The target is the putative pre-16S rRNA nuclease.

Target sequence: MRTLGLDYGTKTIGVAASDALGLTAQTVTTIRRTSLKADLATLKELVQEYEVERFVVGLPLNMDGSEGPRAEATRKFVDALTQALGLPVELWDERLSTVAAQRTLLEADLSRAKRREVIDQMAAQFILQGWLDARSPPSRGDAYDDDDYEPEP

Starting binder sequence: SREERRRQRWIRRMLRYLLRKELRQKQMFENFFAKLKKVDIQEGKEADGGSEAAMKKAEEQIEELLKKKEIIMKMLREKHMQEVEAVLQQ

Here is the predicted structure of the unmutated complex.
């Protein structure tokens, strides 16, 4: 069972998938958006192909934490995705990774359309990897201290 | 003390985790920028039959791309160091 990471853009959706162990993210594809219905149908096919158990969707907040039009559009998409496919959907704050800065620096040159496809797929990979990494930091509450193990005779 | 040894072990495990996370992120960015650089190189070769002027323009675009890469790598390193400092303050 895998997690699908999504970079929900105005014209495209970048897609990445976790490995079966939930450790690494791999790029999968870019969906060219046509209609909400068609986009969701494509995502449904990917759910079946990858045996997806959940989605992670990047939330493009402004740097001060406020929501702009892209974040609002993303939330509407997540509502539609949840209703259509019935899987859990988590939002991932893009400020917790370099995705927001990456977009600002790299998308300033809009004449570079060939770059956009690469950027979208890699953004999805960075979003998903950030979420995967955040799930598994070492626990602080280790009840045993191996350094203290000296069994008595 | 036993409590201090447990804290030090957790710190070592957290620092190892943070290091692996940073290395993975750096590798992902290196791969990503390598792909973008290839795009810029190919555009230079296709423009104006690969003229000296077209190749010079492509080189300037690659140089600007590399400046953006350095900014992002610095932000990644700074985020990593903030996480390291937060662990050491525990």
């Amino acid at each position: 069972m895998r997690t699908l990471g999504l970079d929900y853009g105005t014209k495209t959706i970048g897609v990445a998938a976790s490995d079966a162990l939930g450790l690494t993210a791999q790029t999968v594809t870019t969906i060219r958006r046509t209609s909400l219905k068609a986009d969701l149908a494509t995502l449904k096919e990917l759910v079946q192909e990858y045996e997806v158990e959940r989605f992670v969707v990047g939330l493009p907040l402004n740097m001060d934490g406020s929501e702009g039009p892209r974040a609002e559009a993303t939330r509407k998409f997540v509502d539609a995705l949840t209703q259509a496919l019935g899987l859990p959907v988590e939002l991932w704050d893009e400020r917790l990774s370099t995705v927001a800065a990456q977009r600002t620096l790299l998308e300033a040159d809009l004449s570079r359309a060939k770059r956009r496809e690469v950027i979208d797929q890699m953004a999805a990979q960075f979003i998903l990897q950030g979420w995967l990494d955040a799930r598994s930091p070492p626990s602080r509450g280790d009840a045993y201290d191996d350094d203290d193990y000296e069994p008595e005779p | 003390s036993r409590e201090e040894r447990r804290r030090q072990r957790w710190i070592r495990r957290m620092l190892r985790y943070l290091l692996r996370k940073e290395l993975r992120q750096k590798q992902m960015f290196e791969n990503f920028f390598a792909k973008l650089k290839k795009v810029d190189i190919q555009e230079g070769k296709e423009a104006d039959g690969g003229s000296e002027a077209a190749m010079k323009k492509a080189e300037e675009q690659i140089e600007e791309l590399l400046k953006k890469k350095e900014i992002i790598m610095k932000m990644l390193r700074e985020k990593h160091m903030q996480e390291v400092e937060a662990v050491l303050q525990q």

All structures and outcomes described here come from computation and have not been measured by experiment.

## Round 1: positions 2 and 76

With R to K at position 2 and L to K at position 76, the binder is predicted to bind the target far less avidly. Beforehand, R2 in the first helix has no stable partner, and L76 in the second only grazes target T98. The variant cannot be placed reliably on the target, so its contacts offer no explanation. A charge in place of leucine might disturb helix packing, but neither edit is tested alone. Both are dropped.

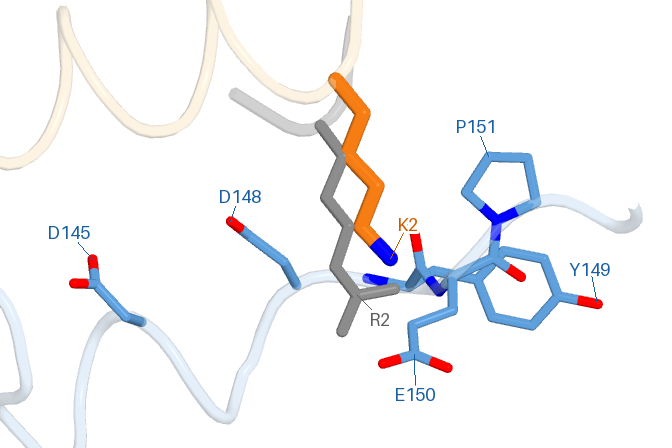
R to K at binder position 2 near target D148 and E150, with the old side chain gray, the new one orange and target residues blue. Only one of the repeated predictions is pictured each time, with dashes for its possible hydrogen bonds; the text follows the consensus of the predictions, so the two can differ.

## Round 2: position 33

Were the binder to take on F to R at position 33, the expected result would be a large loss of binding. F33, in the first helix, only brushes target L106, yet the arginine variant has no dependable modelled placement. Possibly the ring supports the binder's own hydrophobic packing, which a charged group would upset. F33 stays.

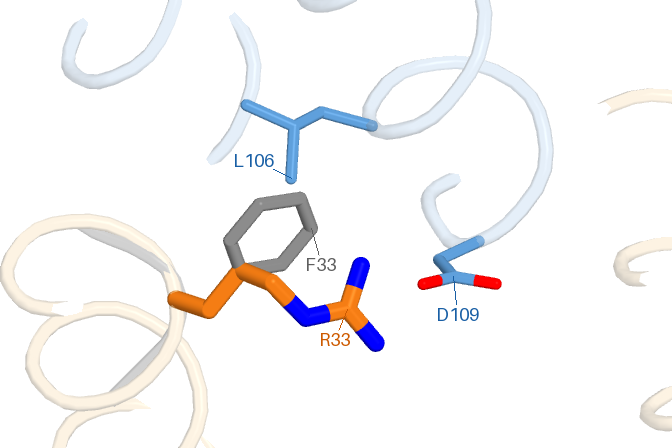
F to R at binder position 33, with target L106 and D109.

## Round 3: positions 9 and 90

R to G at position 9 with Q to T at position 90: a probable wash in predicted binding. In the first helix, glycine gives up faint contacts with target Y144, D146 and D147. At the binder's end, a hydrogen bond to target R140 fades to a glancing touch. These peripheral contacts seem to matter little, and the starting sequence remains the best design so far.

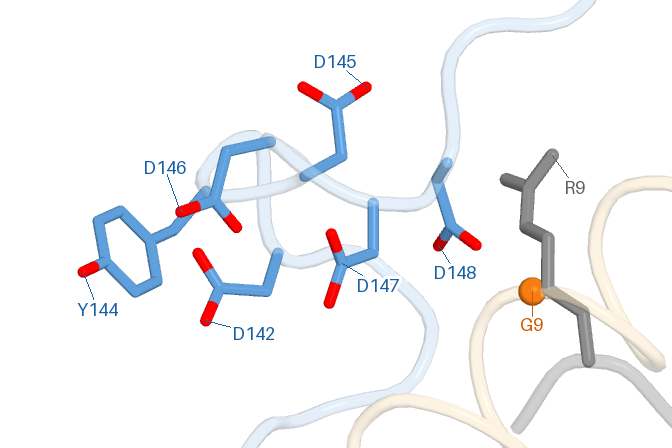
R to G at binder position 9, with target Y144, D146 and D147.

## Round 4: position 72

For I to Y at position 72, the computed reading is probably no real difference in affinity. I72, in the second helix, rests against target Q102 and L105. Tyrosine keeps L105 and trades Q102 for T98 and A101, while binder I71 and M75 lose their respective contacts with target L105 and A101. The bulky ring appears to gain ground at its neighbours' expense, and it is not kept.

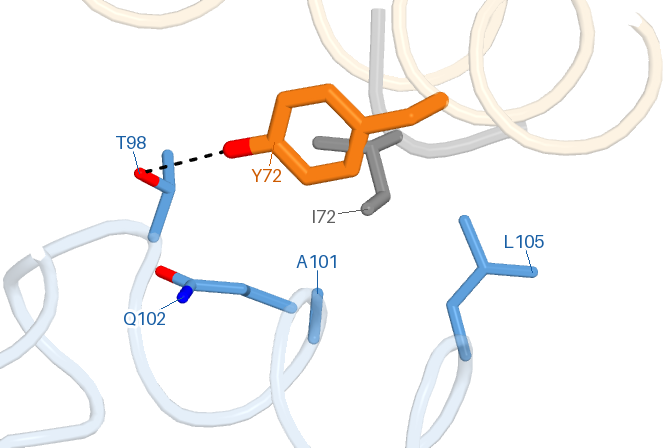
I to Y at binder position 72, with target T98, A101, Q102 and L105.

## Round 5: position 72

Per the model, I to M at position 72 probably boosts affinity for the target. Methionine meets target Q102 and L105 just as isoleucine does, so the partners alone do not explain the gain. Its flexible, unbranched chain may fit this helical surface better than either isoleucine or a rigid ring. M72 is carried forward.

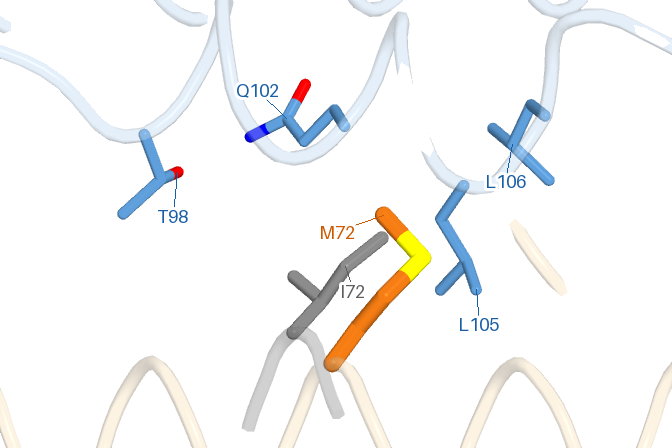
I to M at binder position 72, with target Q102, L105 and L106.

## Round 6: position 40

Following D to I at position 40, the binder is predicted to bind more strongly. D40, in the first helix, forms salt bridges with target R112 and R115. Isoleucine surrenders both and lies against R115, which gains a salt bridge from binder E43 and a hydrogen bond from binder Q61. Arginine has a hydrocarbon stem as well as a charged tip, and this arrangement may serve both. I40 joins the best design so far.

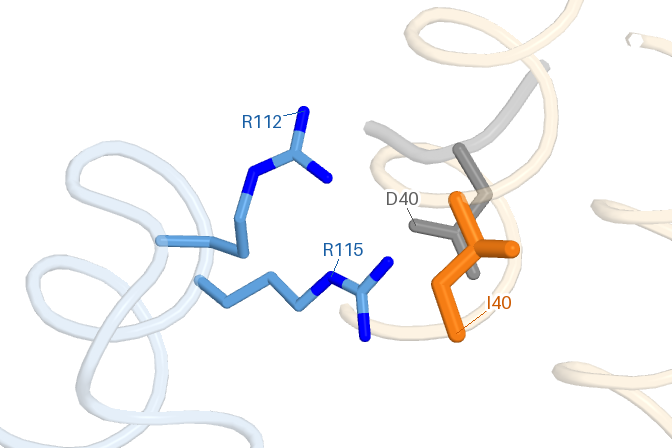
D to I at binder position 40, with target R112 and R115.

## Round 7: position 24

With R to Y at position 24, the modelled binder may well bind much as before. R24, midway along the first helix, leans on target Q129 and pairs with D133. Tyrosine retains Q129 and exchanges the salt bridge for contact with target T24 and a hydrogen bond to the A25 backbone. Binder R5 also gains a salt bridge to target E150. The exchanges apparently balance, and R24 stays.

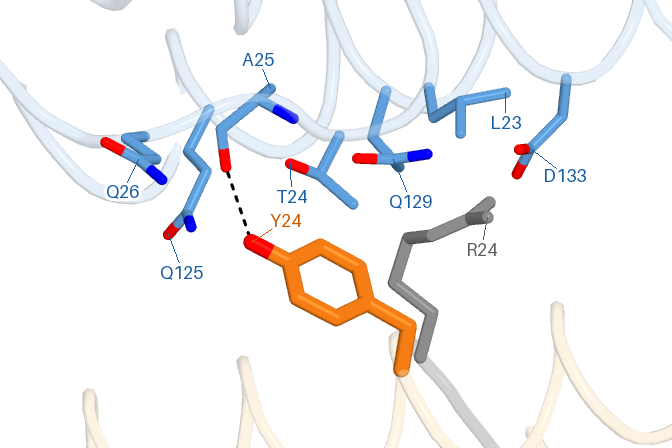
R to Y at binder position 24, with target T24, A25, Q129 and D133.

## Round 8: position 43

Were the binder to adopt E to L at position 43, the predicted result would be a large loss of binding. E43, late in the first helix, forms salt bridges with target R112 and R115. Leucine merely rests on R112, and binder I40 and Q61 both lose hold of R115, although binder Y17 picks up target S136. The carboxylate seems to organize the contacts around these arginines, and E43 is retained.

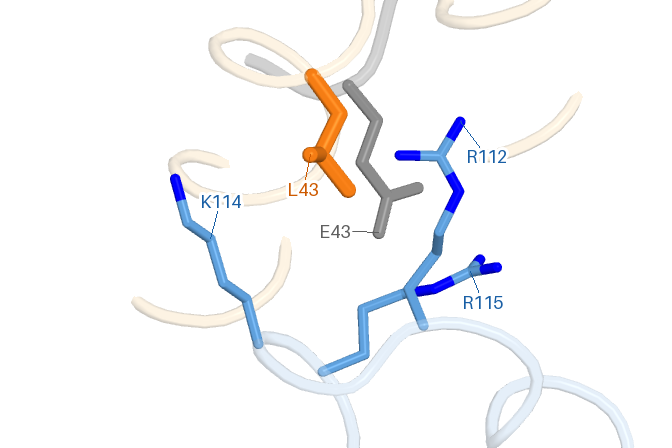
E to L at binder position 43, with target R112, K114 and R115.

## Round 9: positions 6 and 68

R to Y at position 6 with K to M at position 68: a probable large impairment of computed binding. Y6, in the first helix, settles on target Y144. M68, in the second, still touches target L105 but lacks lysine's hydrogen bond to that backbone and its salt bridge to D109. Binder I71, M72 and M75 each shed a contact, while R13 and Y17 each gain one. Lysine may anchor the second helix, though the two edits cannot be separated. Neither is kept.

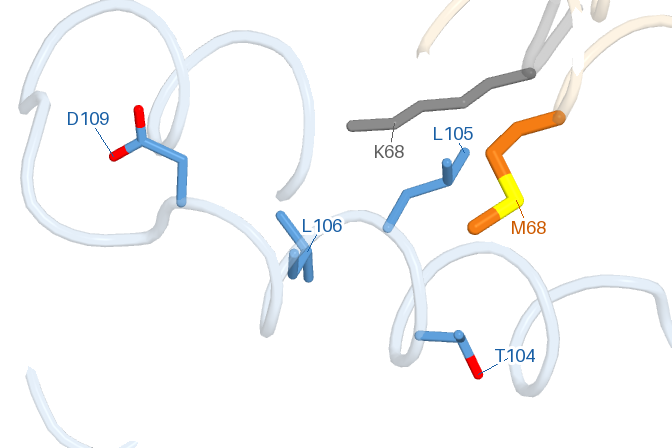
K to M at binder position 68, with target L105, L106 and D109.

## Round 10: position 43

For E to W at position 43, the prediction reads as a large loss in affinity. Tryptophan lies against target R112, but both salt bridges vanish. Elsewhere, binder Y17 gains target S136 and binder F29 leaves target T98. As with leucine, nonpolar surface appears to be a poor substitute for negative charge here, and the edit is dropped.

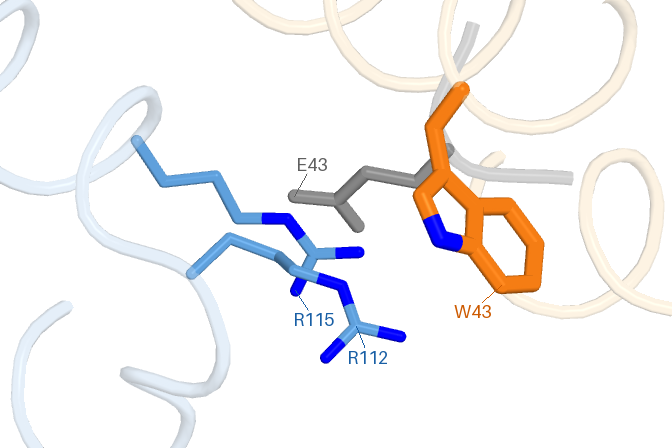
E to W at binder position 43, with target R112 and R115.

## Round 11: positions 36 and 43

Per the model, L to M at position 36 with E to D at position 43 probably leaves affinity about unchanged. Aspartate, though shorter, preserves both salt bridges. In the same helix, M36 extends beyond target R115 to D109, V118 and I119. Binder K35 gains target V118, while binder F29 and Q90 lose target T98 and R140. Preserved charge plausibly explains the tolerance, but the added packing brings no net benefit. Neither edit is carried forward.

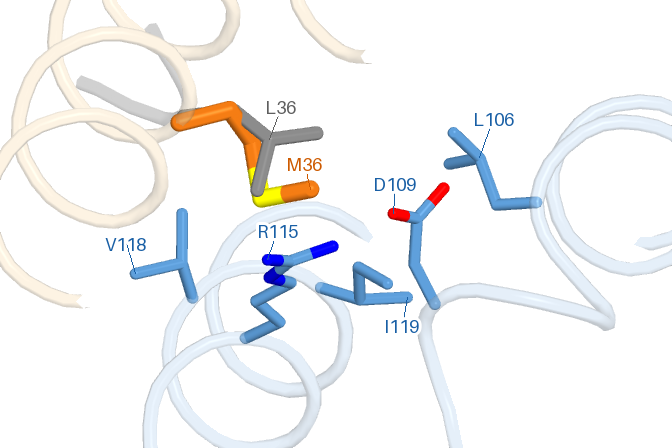
L to M at binder position 36, with target D109, R115, V118 and I119.

## Round 12: positions 17 and 43

Following Y to F at position 17 and E to I at position 43, the binder is expected to bind far more weakly. F17, in the first helix, loses the hydrogen bond to the target D133 backbone but lies along D133, S136, P137 and P138. I43 touches target R112 with no salt bridge, and binder F29 and M75 each lose a contact. Given the other uncharged replacements, position 43 is the likelier cause. Both edits are discarded.

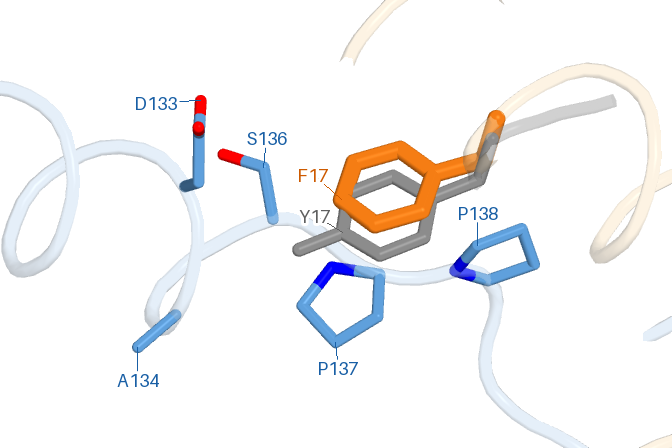
Y to F at binder position 17, with target D133, S136, P137 and P138.

## Round 13: position 61

With Q to E at position 61, predicted binding may well stay as it is. This second-helix residue turns its hydrogen bond with target R115 into a salt bridge, while binder F29 slips off target T98. Since binder E43 already pairs with R115, another charge may add little. Q61 stays.

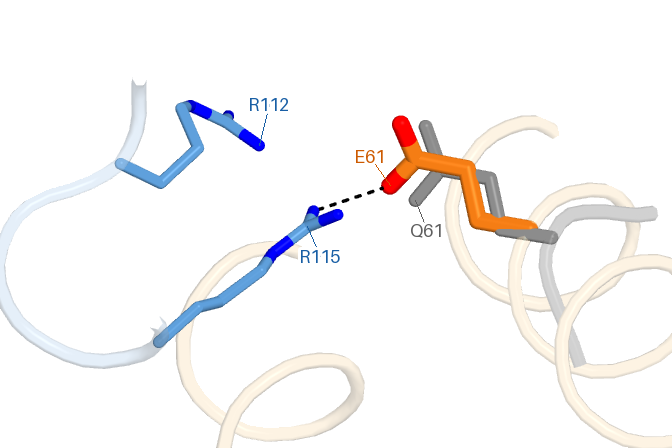
Q to E at binder position 61, with target R112 and R115.

## Round 14: positions 9 and 17

Were the binder to take on R to E at position 9 and Y to F at position 17, the computed result would be essentially no change in binding. In the best design so far, R9 forms salt bridges with target D145, D147 and D148, whereas glutamate finds no lasting partner. F17 again swaps its hydrogen bond for broader packing. Those polar links seem dispensable, which further implicates position 43 in round 12. Neither edit is kept.

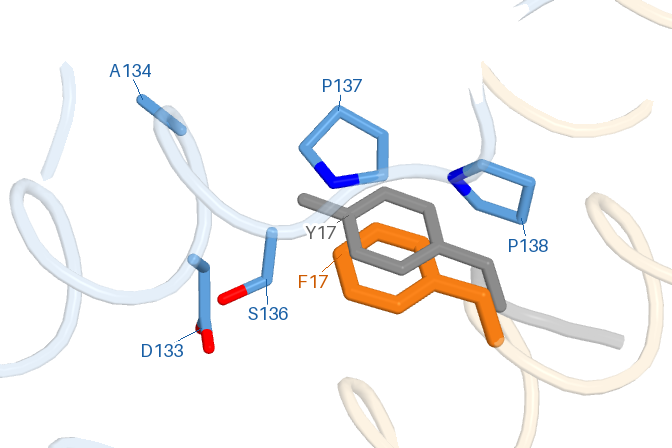
Y to F at binder position 17, beside target D133, S136, P137 and P138.

## Round 15: positions 17 and 25

Y to W at position 17 with Q to Y at position 25: a probable improvement in predicted binding. W17 gives up the backbone hydrogen bond but covers target D133 and S136 as well as P137 and P138. Two turns along the helix, Q25 only skims target F126, whereas Y25 sits against F126 and Q129 and hydrogen bonds to D133. Binder F29 and M75 lose target T98 and A101. Wider aromatic coverage may outweigh those losses, though neither edit can be credited alone. Both are kept.

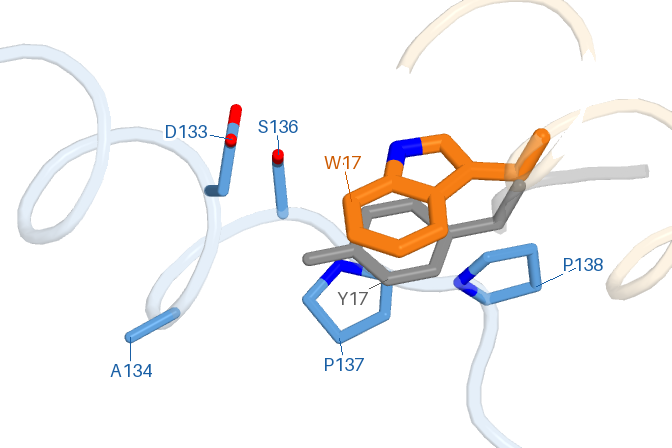
Y to W at binder position 17, with target D133, S136, P137 and P138.

## What the predictions favor

The best design overall carries W17, Y25, I40 and M72. Its interface is modelled with confidence, and its predicted binding is far better than that of the starting binder.

Final binder sequence: SREERRRQRWIRRMLRWLLRKELRYKQMFENFFAKLKKVIIQEGKEADGGSEAAMKKAEEQIEELLKKKEIMMKMLREKHMQEVEAVLQQ

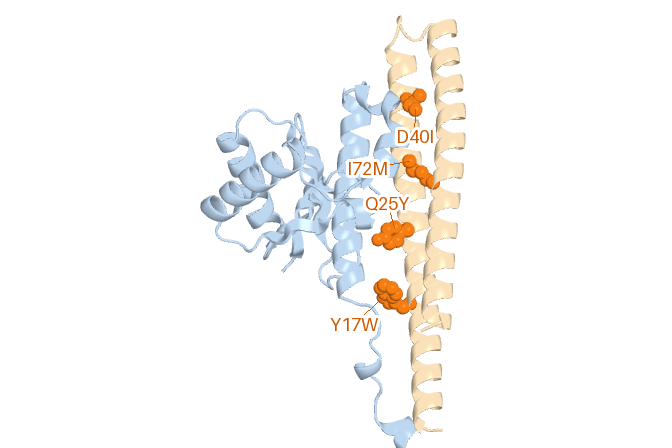
The whole final complex, with the target pale blue, the binder pale orange and side chains that differ from the start as orange spheres.

The predictions favor a long first helix with an aromatic and hydrophobic face. Binder W10, M14 and W17 cover the target's P137–P138 loop, binder Y25, M28 and F29 gather around target F126, and binder F32 meets target L106, V118, I119 and M122. Among these, only positions 17 and 25 are varied, and tryptophan with tyrosine does best.

Near target R112 and R115, the favored binder has an acid at position 43 and nonpolar isoleucine at 40. Along the target helix bearing L105, it has flexible methionine at 72 and probably needs lysine at 68 to reach target D109. The predictions argue against uncharged, hydrophobic side chains at binder position 43 and arginine at 33, and, less certainly, against a charge at 76 or the removal of one at 68.